Student: The target is a PRC-barrel domain containing protein: MTQQRDDSQDLLEKLGDTNLMLSDPGEDIRGRKVVDANGQDIGHVSALFIDKSERKIRFLQVGAGGFLGIGEREFFVPIEDVSSTSHSEVHISHNRDQVIAAPHFDPKLTTKYDRNFFYPYYGYYGITPYWGGGMY
The starting minibinder is: MTIEEMKKEIVRLFKFYAKDKKILENFINSVSDEDVKNAYDIFYAPKNVKDAEVVPAEFDGKSDEEIFKFLMKKAKDEAKKQ

This is the structural model for those sequences.
Amino acid sequence: MTQQRDDSQDLLEKLGDTNLMLSDPGEDIRGRKVVDANGQDIGHVSALFIDKSERKIRFLQVGAGGFLGIGEREFFVPIEDVSSTSHSEVHISHNRDQVIAAPHFDPKLTTKYDRNFFYPYYGYYGITPYWGGGMY
Amino acid sequence: MTIEEMKKEIVRLFKFYAKDKKILENFINSVSDEDVKNAYDIFYAPKNVKDAEVVPAEFDGKSDEEIFKFLMKKAKDEAKKQ
Repeated sequence: MTQQRDDSQDLLEKLGDTNLMLSDPGEDIRGRKVVDANGQDIGHVSALFIDKSERKIRFLQVGAGGFLGIGEREFFVPIEDVSSTSHSEVHISHNRDQVIAAPHFDPKLTTKYDRNFFYPYYGYYGITPYWGGGMY
Repeated sequence: MTIEEMKKEIVRLFKFYAKDKKILENFINSVSDEDVKNAYDIFYAPKNVKDAEVVPAEFDGKSDEEIFKFLMKKAKDEAKKQ
């Protein structure tokens, strides 16, 4: 008997679009400034993308203002790239130019944040995808 | 960091849980300076966010006042474990 898989469980969702919260509110880094490996400002954590099946944070969405000279941009950074947090900052292991060069996406054209959407980001950042590295 | 700056940071975080910024600002201004500093130290302590877990929110159906009071109590209870 083939078990029918619910494809909605392959999605990552914005925490703010769910009825979920962090078990420790002190781990909620939304709004904090994101700084690169050299201490350069990239932007702020605008959203956290979560895996509801395992109840884990998988990606940060980082909103960069126009002060970077590239317009208002959104970037995905895997949670594994976070090296530390402080009271006002989230530090990541890649530099600003590397974050900007990550796979491009157009928010107007992105309708699903599924495993296929995030797979190139794991490859770019050199991290094994949380689902074990295989596509189904 | 001043108490007023700490209050602003606490309200910024709490807006991800509660909706009405003005209600949050009113309530944080009714909290003692000691409780403000304690909540700031708890919510903004360095954390290993890679291992963070999400759970069903206990706020479904709660007012912004109830959410504010819950979060402040959670910070107070966490400080007692320190």

Tutor: All structures and binding effects here are computed predictions, which only experiments could confirm.

Student: What comes of methionine in place of the binder's Tyr44, isoleucine in place of Val49 and proline in place of Val55?

Tutor: This candidate is expected to hurt, relative to the starting design, our reference. Met44 loses contact with target Arg32, while Ile49 adds target Ile79. Proline lacks an amide hydrogen, so the backbone pairing with target Met21 disappears, a plausible cost.

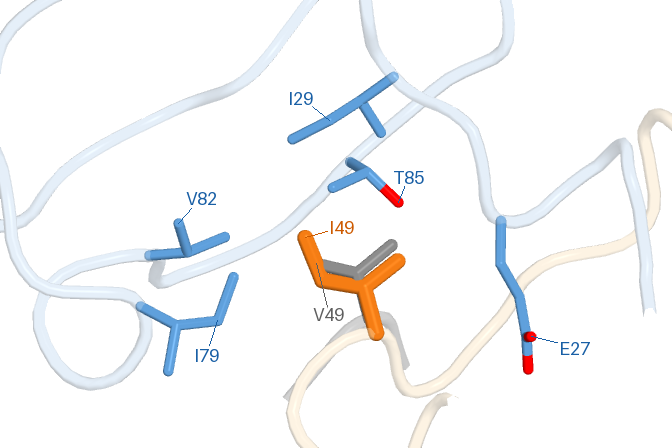
Isoleucine (orange) in place of Val49 (gray), with target Glu27, Ile29, Ile79, Val82 and Thr85 (blue). These views use one predicted model apiece and draw its polar contacts as dashes; some don't hold up in repeat predictions, and the text doesn't count them.

Student: And methionine in place of Tyr44, with phenylalanine in place of Leu71?

Tutor: Little change is expected. Met44 again loses target Arg32, but Phe71 gains packing against target Met21 and Pro25, which may compensate.

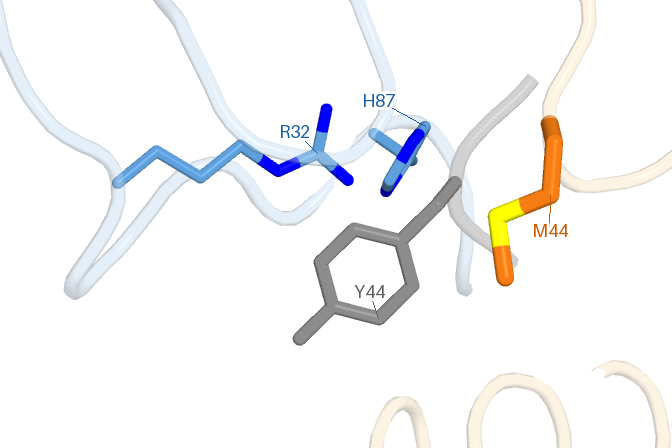
Methionine in place of Tyr44, beside target Arg32 and His87.

Student: How about asparagine in place of Arg12, tyrosine in place of Val54 and tryptophan in place of Lys74?

Tutor: Together they are expected to hurt. Asn12 leaves target Gly31, and Trp74 adds target Asp24. On the binder's strand, Tyr54 touches more residues than valine but loses the backbone pairing with target Arg55, perhaps because its ring is too bulky.

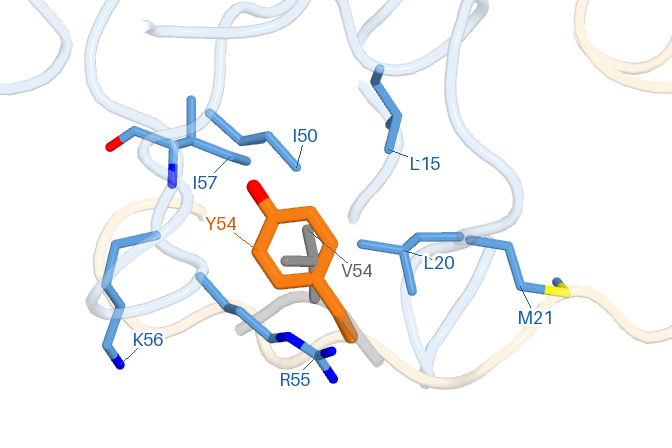
Tyrosine in place of Val54, among target Leu15, Leu20, Ile50 and Arg55.

Student: What about asparagine in place of Val49, and glutamine in place of both Asp51 and Lys74?

Tutor: Predicted binding stays about level. Asn49 trades largely hydrophobic packing for a hydrogen bond to the backbone of target Glu27, possibly a fair exchange. Gln51 and Gln74 only graze target Lys56 and Pro25, respectively.

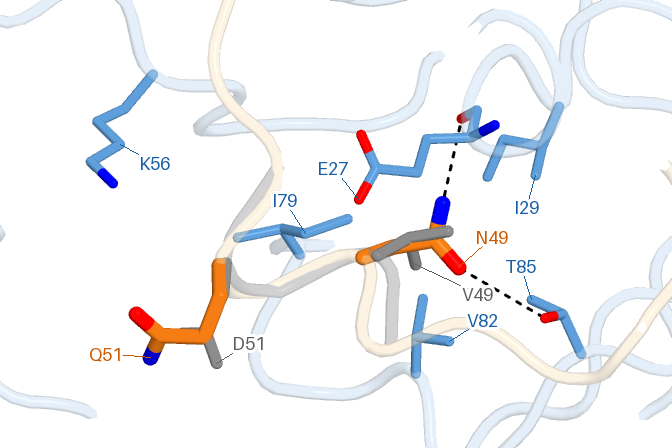
Asparagine in place of Val49 and glutamine in place of Asp51, near target Glu27, Ile29 and Lys56.

Student: Leucine in place of Phe16, with isoleucine in place of both Phe43 and Ala52?

Tutor: That is expected to hurt. Ile52 reaches additional target residues, including Leu22 and Ile57, but Leu16 loses target Gly31, and Ile43 exchanges target Pro25 and Arg32 for Gly26. Losing aromatic packing or crowding the loop could be responsible.

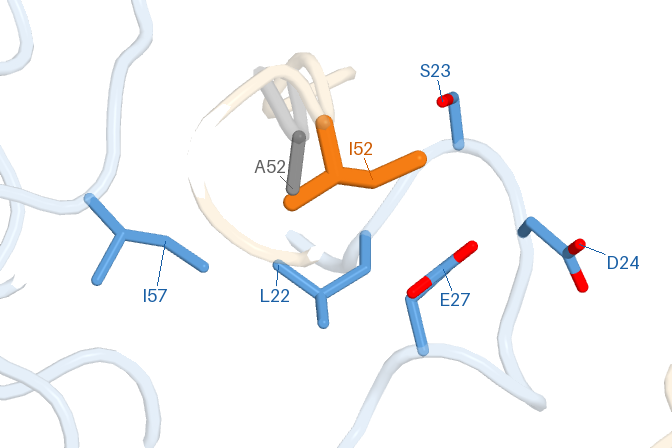
Isoleucine in place of Ala52, with target Leu22, Asp24, Glu27 and Ile57.

Student: What does asparagine in place of Arg12 do with histidine in place of Leu13?

Tutor: It is expected to make little difference. Asn12 gives up target Gly31, while His13 keeps leucine's contact with target Asp28. The binder's Arg12 therefore looks dispensable.

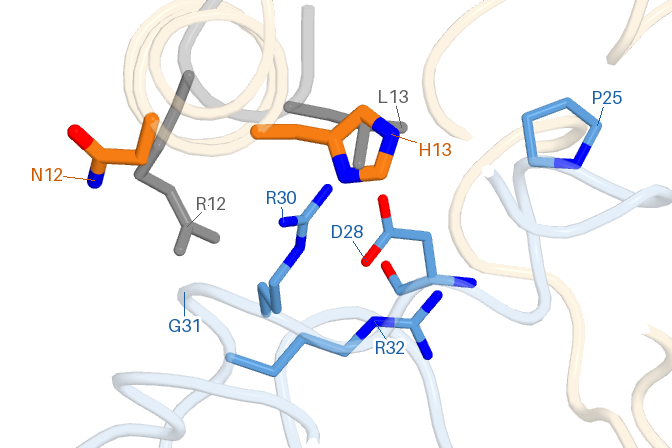
Histidine in place of Leu13 and asparagine in place of Arg12, near target Asp28 and Gly31.

Student: And phenylalanine in place of both Tyr40 and Tyr44?

Tutor: This pair is expected to help, and the candidate becomes the reference. Both rings, on the binder's third helix, still meet target His87, and Phe44 retains target Arg32. Neither tyrosine shows a hydrogen bond to the target, so removing their hydroxyls may lower the cost of shedding water.

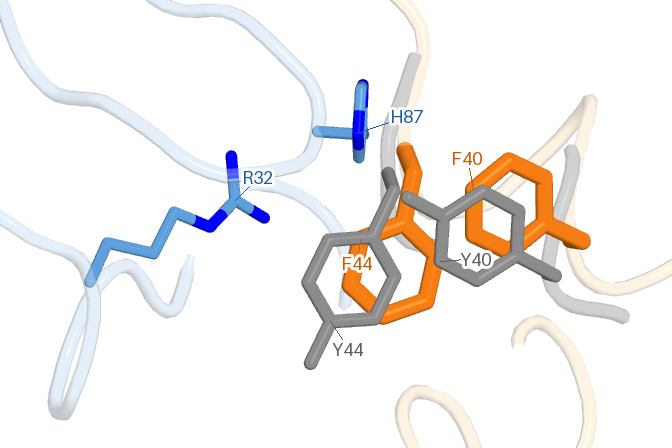
Phenylalanine in place of Tyr40 and Tyr44, beside target Arg32 and His87.

Student: What about tyrosine in place of Phe16 and arginine in place of Val49?

Tutor: They are expected to hurt badly. Both gain hydrogen bonds to the target backbone, at Gly31 and Gly26 respectively. However, Arg49 loses target Val82 and puts a positive charge near target Arg32, so repulsion is a likely contributor.

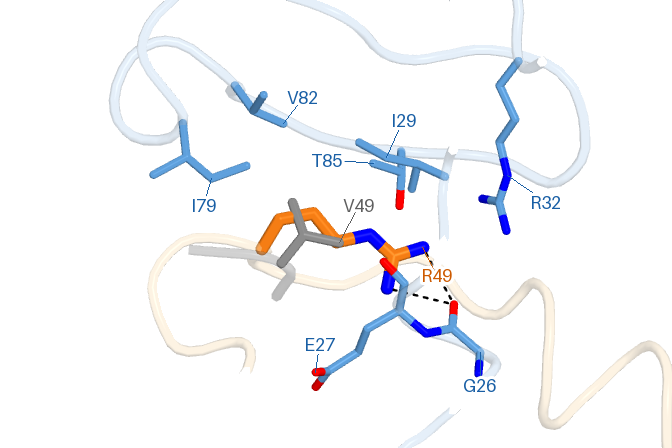
Arginine in place of Val49, among target Gly26, Ile29, Arg32 and Val82.

Student: Phenylalanine in place of Leu13, glutamate in place of Ala52 and histidine in place of Glu53?

Tutor: These edits are expected to hurt greatly, and the binder cannot be placed reliably. In the reference, Leu13 touches target Asp28, Glu53 pairs with target Ser23, and Ala52 lies against target Glu27 and Ile57. Glu52 might repel that glutamate, though this is conjecture.

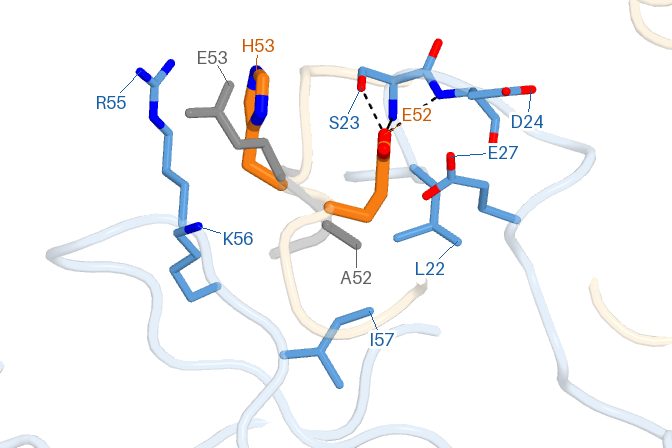
Glutamate in place of Ala52 and histidine in place of Glu53, with target Ser23, Glu27 and Ile57.

Student: How do tyrosine in place of Phe43, arginine in place of Lys50 and lysine in place of Val54 fare?

Tutor: They are expected to hurt severely, leaving no trustworthy bound arrangement. The reference's Val54 nestles against target Leu20, Ile50 and Arg55. Lysine probably suits neither the hydrophobic neighbours nor the positive one, though the other edits may contribute.

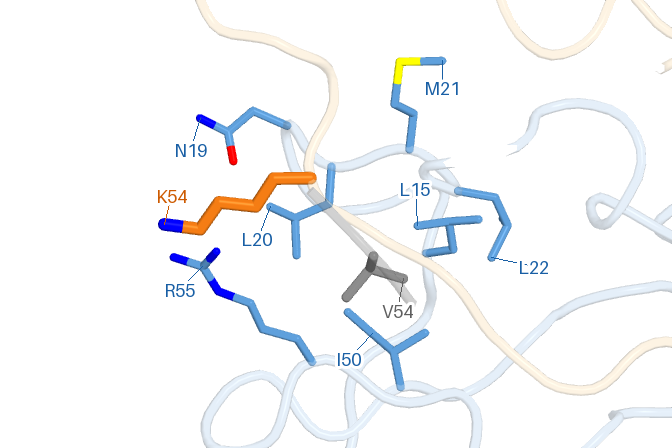
Lysine in place of Val54, overlaid on the reference pose, with target Leu20, Ile50 and Arg55.

Student: And glycine in place of Ala52, with leucine in place of Pro56?

Tutor: No real change is expected. Without the methyl group, Gly52 only brushes target Glu27 and Ile57, while Leu56 settles against target Asn19. These shifts may cancel.

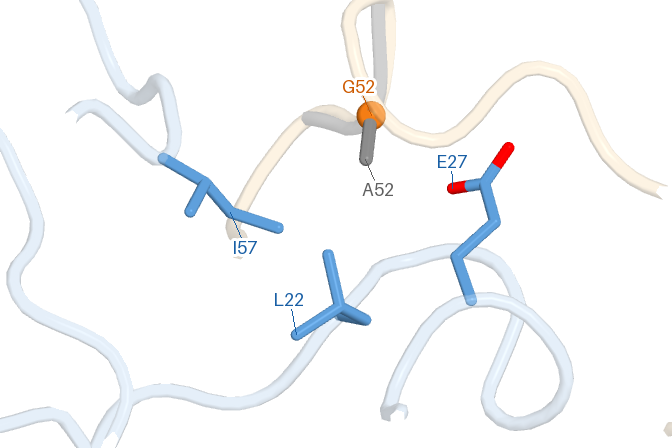
Glycine in place of Ala52, near target Leu22, Glu27 and Ile57.

Student: Isoleucine in place of Leu13, with proline in place of Val55?

Tutor: This combination is expected to hurt a great deal. Ile13 moves from target Asp28 to Pro25, and Pro55 again breaks the backbone pairing with target Met21. The repetition casts suspicion on proline, although it never appears alone.

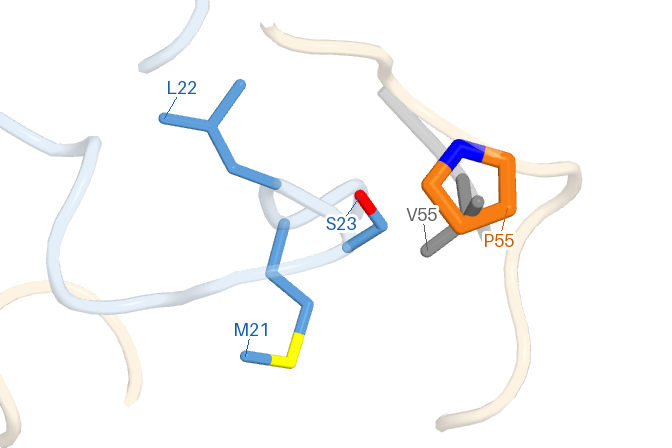
Proline in place of Val55, beside target Met21, Leu22 and Ser23.

Student: What about glutamine in place of Phe44, asparagine in place of Lys47 and glutamate in place of Val54?

Tutor: That is expected to hurt heavily, and the new contacts are too uncertain to read. The edits remove a ring from target His87, a salt bridge from target Asp24 and a hydrophobic partner from target Leu20 and Ile50. Any of these could matter.

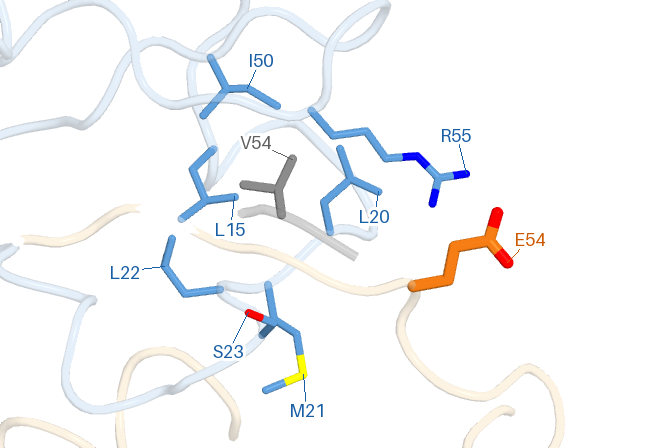
Glutamate in place of Val54, overlaid on the reference pose, with target Leu20, Ile50 and Arg55.

Student: Histidine in place of Met1, leucine in place of Lys47 and asparagine in place of Ala57?

Tutor: The set is expected to hurt. His1 still touches target His87, but Asn57 loses target Met21. Leu47 preserves lysine's packing without the salt bridge to target Asp24, suggesting that the charge matters.

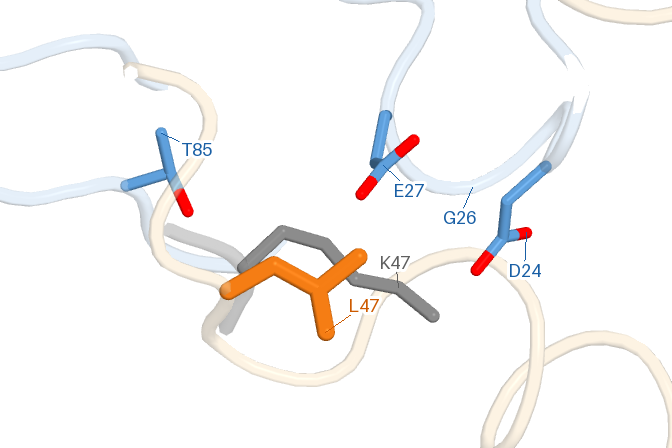
Leucine in place of Lys47, with target Asp24, Gly26, Glu27 and Thr85.

Student: And glutamine in place of Lys47, with arginine in place of Lys50?

Tutor: These are also expected to hurt. Gln47 replaces the salt bridge to target Asp24 with a hydrogen bond, presumably a poorer substitute. Arg50 gains a bond to the backbone of target Glu80 but loses target Ile79, so either edit could be at fault.

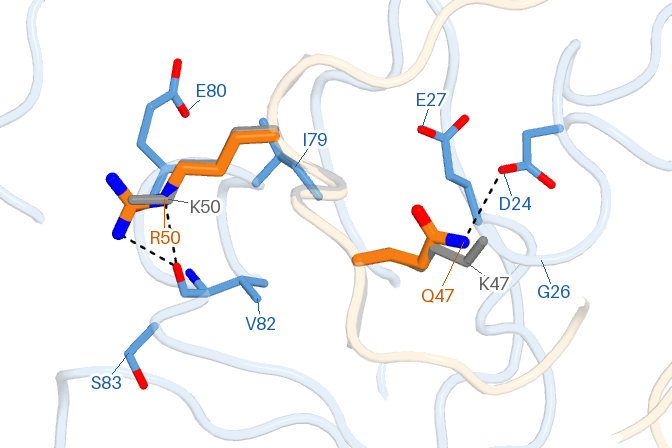
Glutamine in place of Lys47 and arginine in place of Lys50, near target Asp24, Ile79 and Glu80.

Student: How about leucine in place of Phe16, isoleucine in place of Val49 and glutamate in place of Val55?

Tutor: The trio is expected to help, and it joins the reference. Leu16 adds target Asp28, and Ile49 offers more hydrophobic surface to valine's partners. Glu55 keeps the backbone pairing with target Met21 and adds a hydrogen bond to target Ser23. Leu16 and Ile49 also occur in poorer candidates, and no edit can take sole credit.

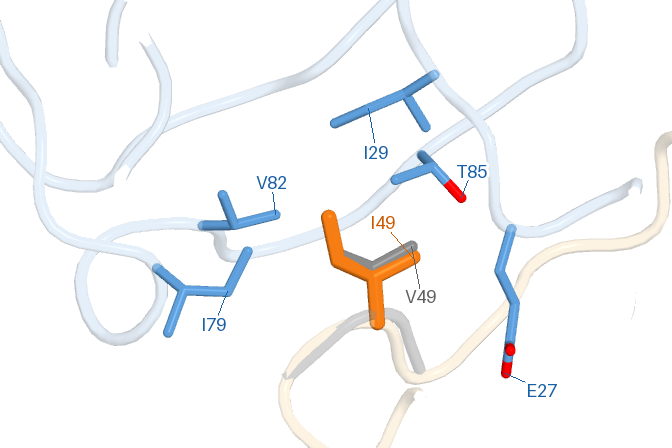
Isoleucine in place of Val49, among target Glu27, Ile29, Ile79, Val82 and Thr85.

Student: What does glutamate in place of both Lys47 and Asp51 do?

Tutor: It is expected to hurt sharply. Glu51 gains a salt bridge with target Lys56, but Glu47 loses the one with target Asp24. Negative charge near the target's Asp24 and Glu27 probably outweighs the gain.

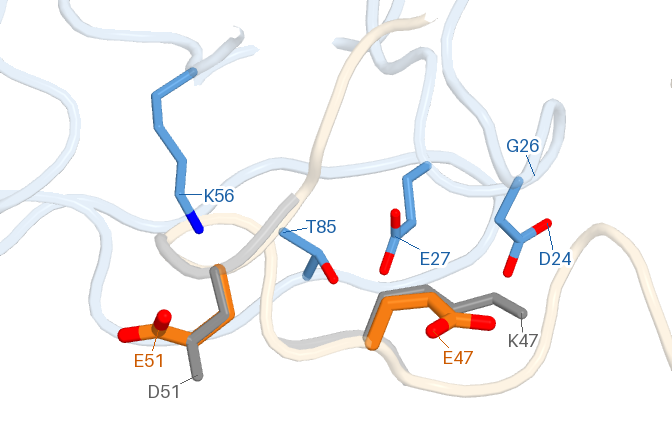
Glutamate in place of Lys47 and Asp51, with target Asp24, Glu27 and Lys56.

Student: And glutamate in place of Asn38, glycine in place of Ala45 and asparagine in place of Glu53?

Tutor: The expected effect is roughly neutral, so the reference stands. Binder positions 38 and 45 make no steady target contact either way. Asn53 keeps the backbone pairing with target Ser23 and holds target Lys56 by a hydrogen bond, so the former salt bridge there seems optional.

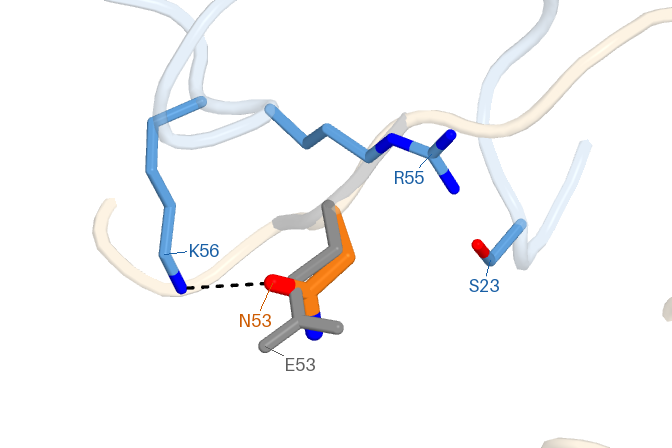
Asparagine in place of Glu53, beside target Ser23, Arg55 and Lys56.

Student: Which design is best overall?

Tutor: The one carrying Leu16, Phe40, Phe44, Ile49 and Glu55. It is predicted to bind far better than the start, with a confidently modelled interface: MTIEEMKKEIVRLFKLYAKDKKILENFINSVSDEDVKNAFDIFFAPKNIKDAEVEPAEFDGKSDEEIFKFLMKKAKDEAKKQ

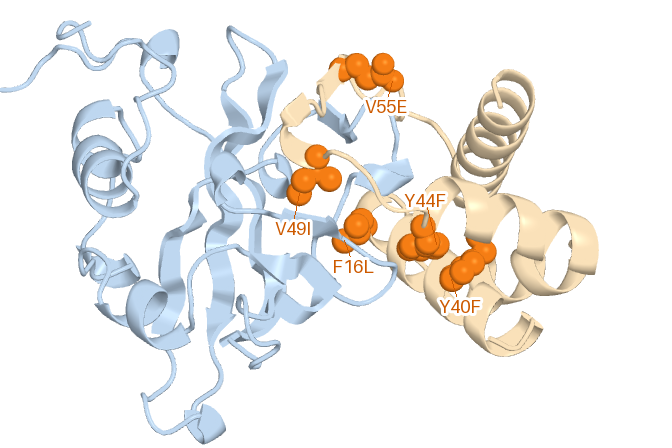
The final complex, with the target pale blue, the binder pale orange and the edited side chains as orange spheres.

Student: So what does this target want from a binder?

Tutor: The predictions favor a binder strand and flanking residues whose backbone, at positions 53, 54, 55 and 57, pairs with target Ser23, Arg55, Met21 and Asn19, respectively. They prefer compact, hydrophobic Val54 against target Leu20 and Ile50, and positive Lys47 beside target Asp24.

The favored design also sets phenylalanines 40 and 44 against target His87, Leu16 against target Asp28 and Arg30, and Glu55 within hydrogen-bonding reach of target Ser23. Its Ile49 rests on target Ile29, Ile79 and Val82, though asparagine appears tolerated there.

Because the edits come in groups, the warnings are inferences: in the binder, avoid proline at 55, bulk or charge at 54, arginine at 49, and a neutral or especially an acidic residue at 47. Keeping position 52 small also looks safest.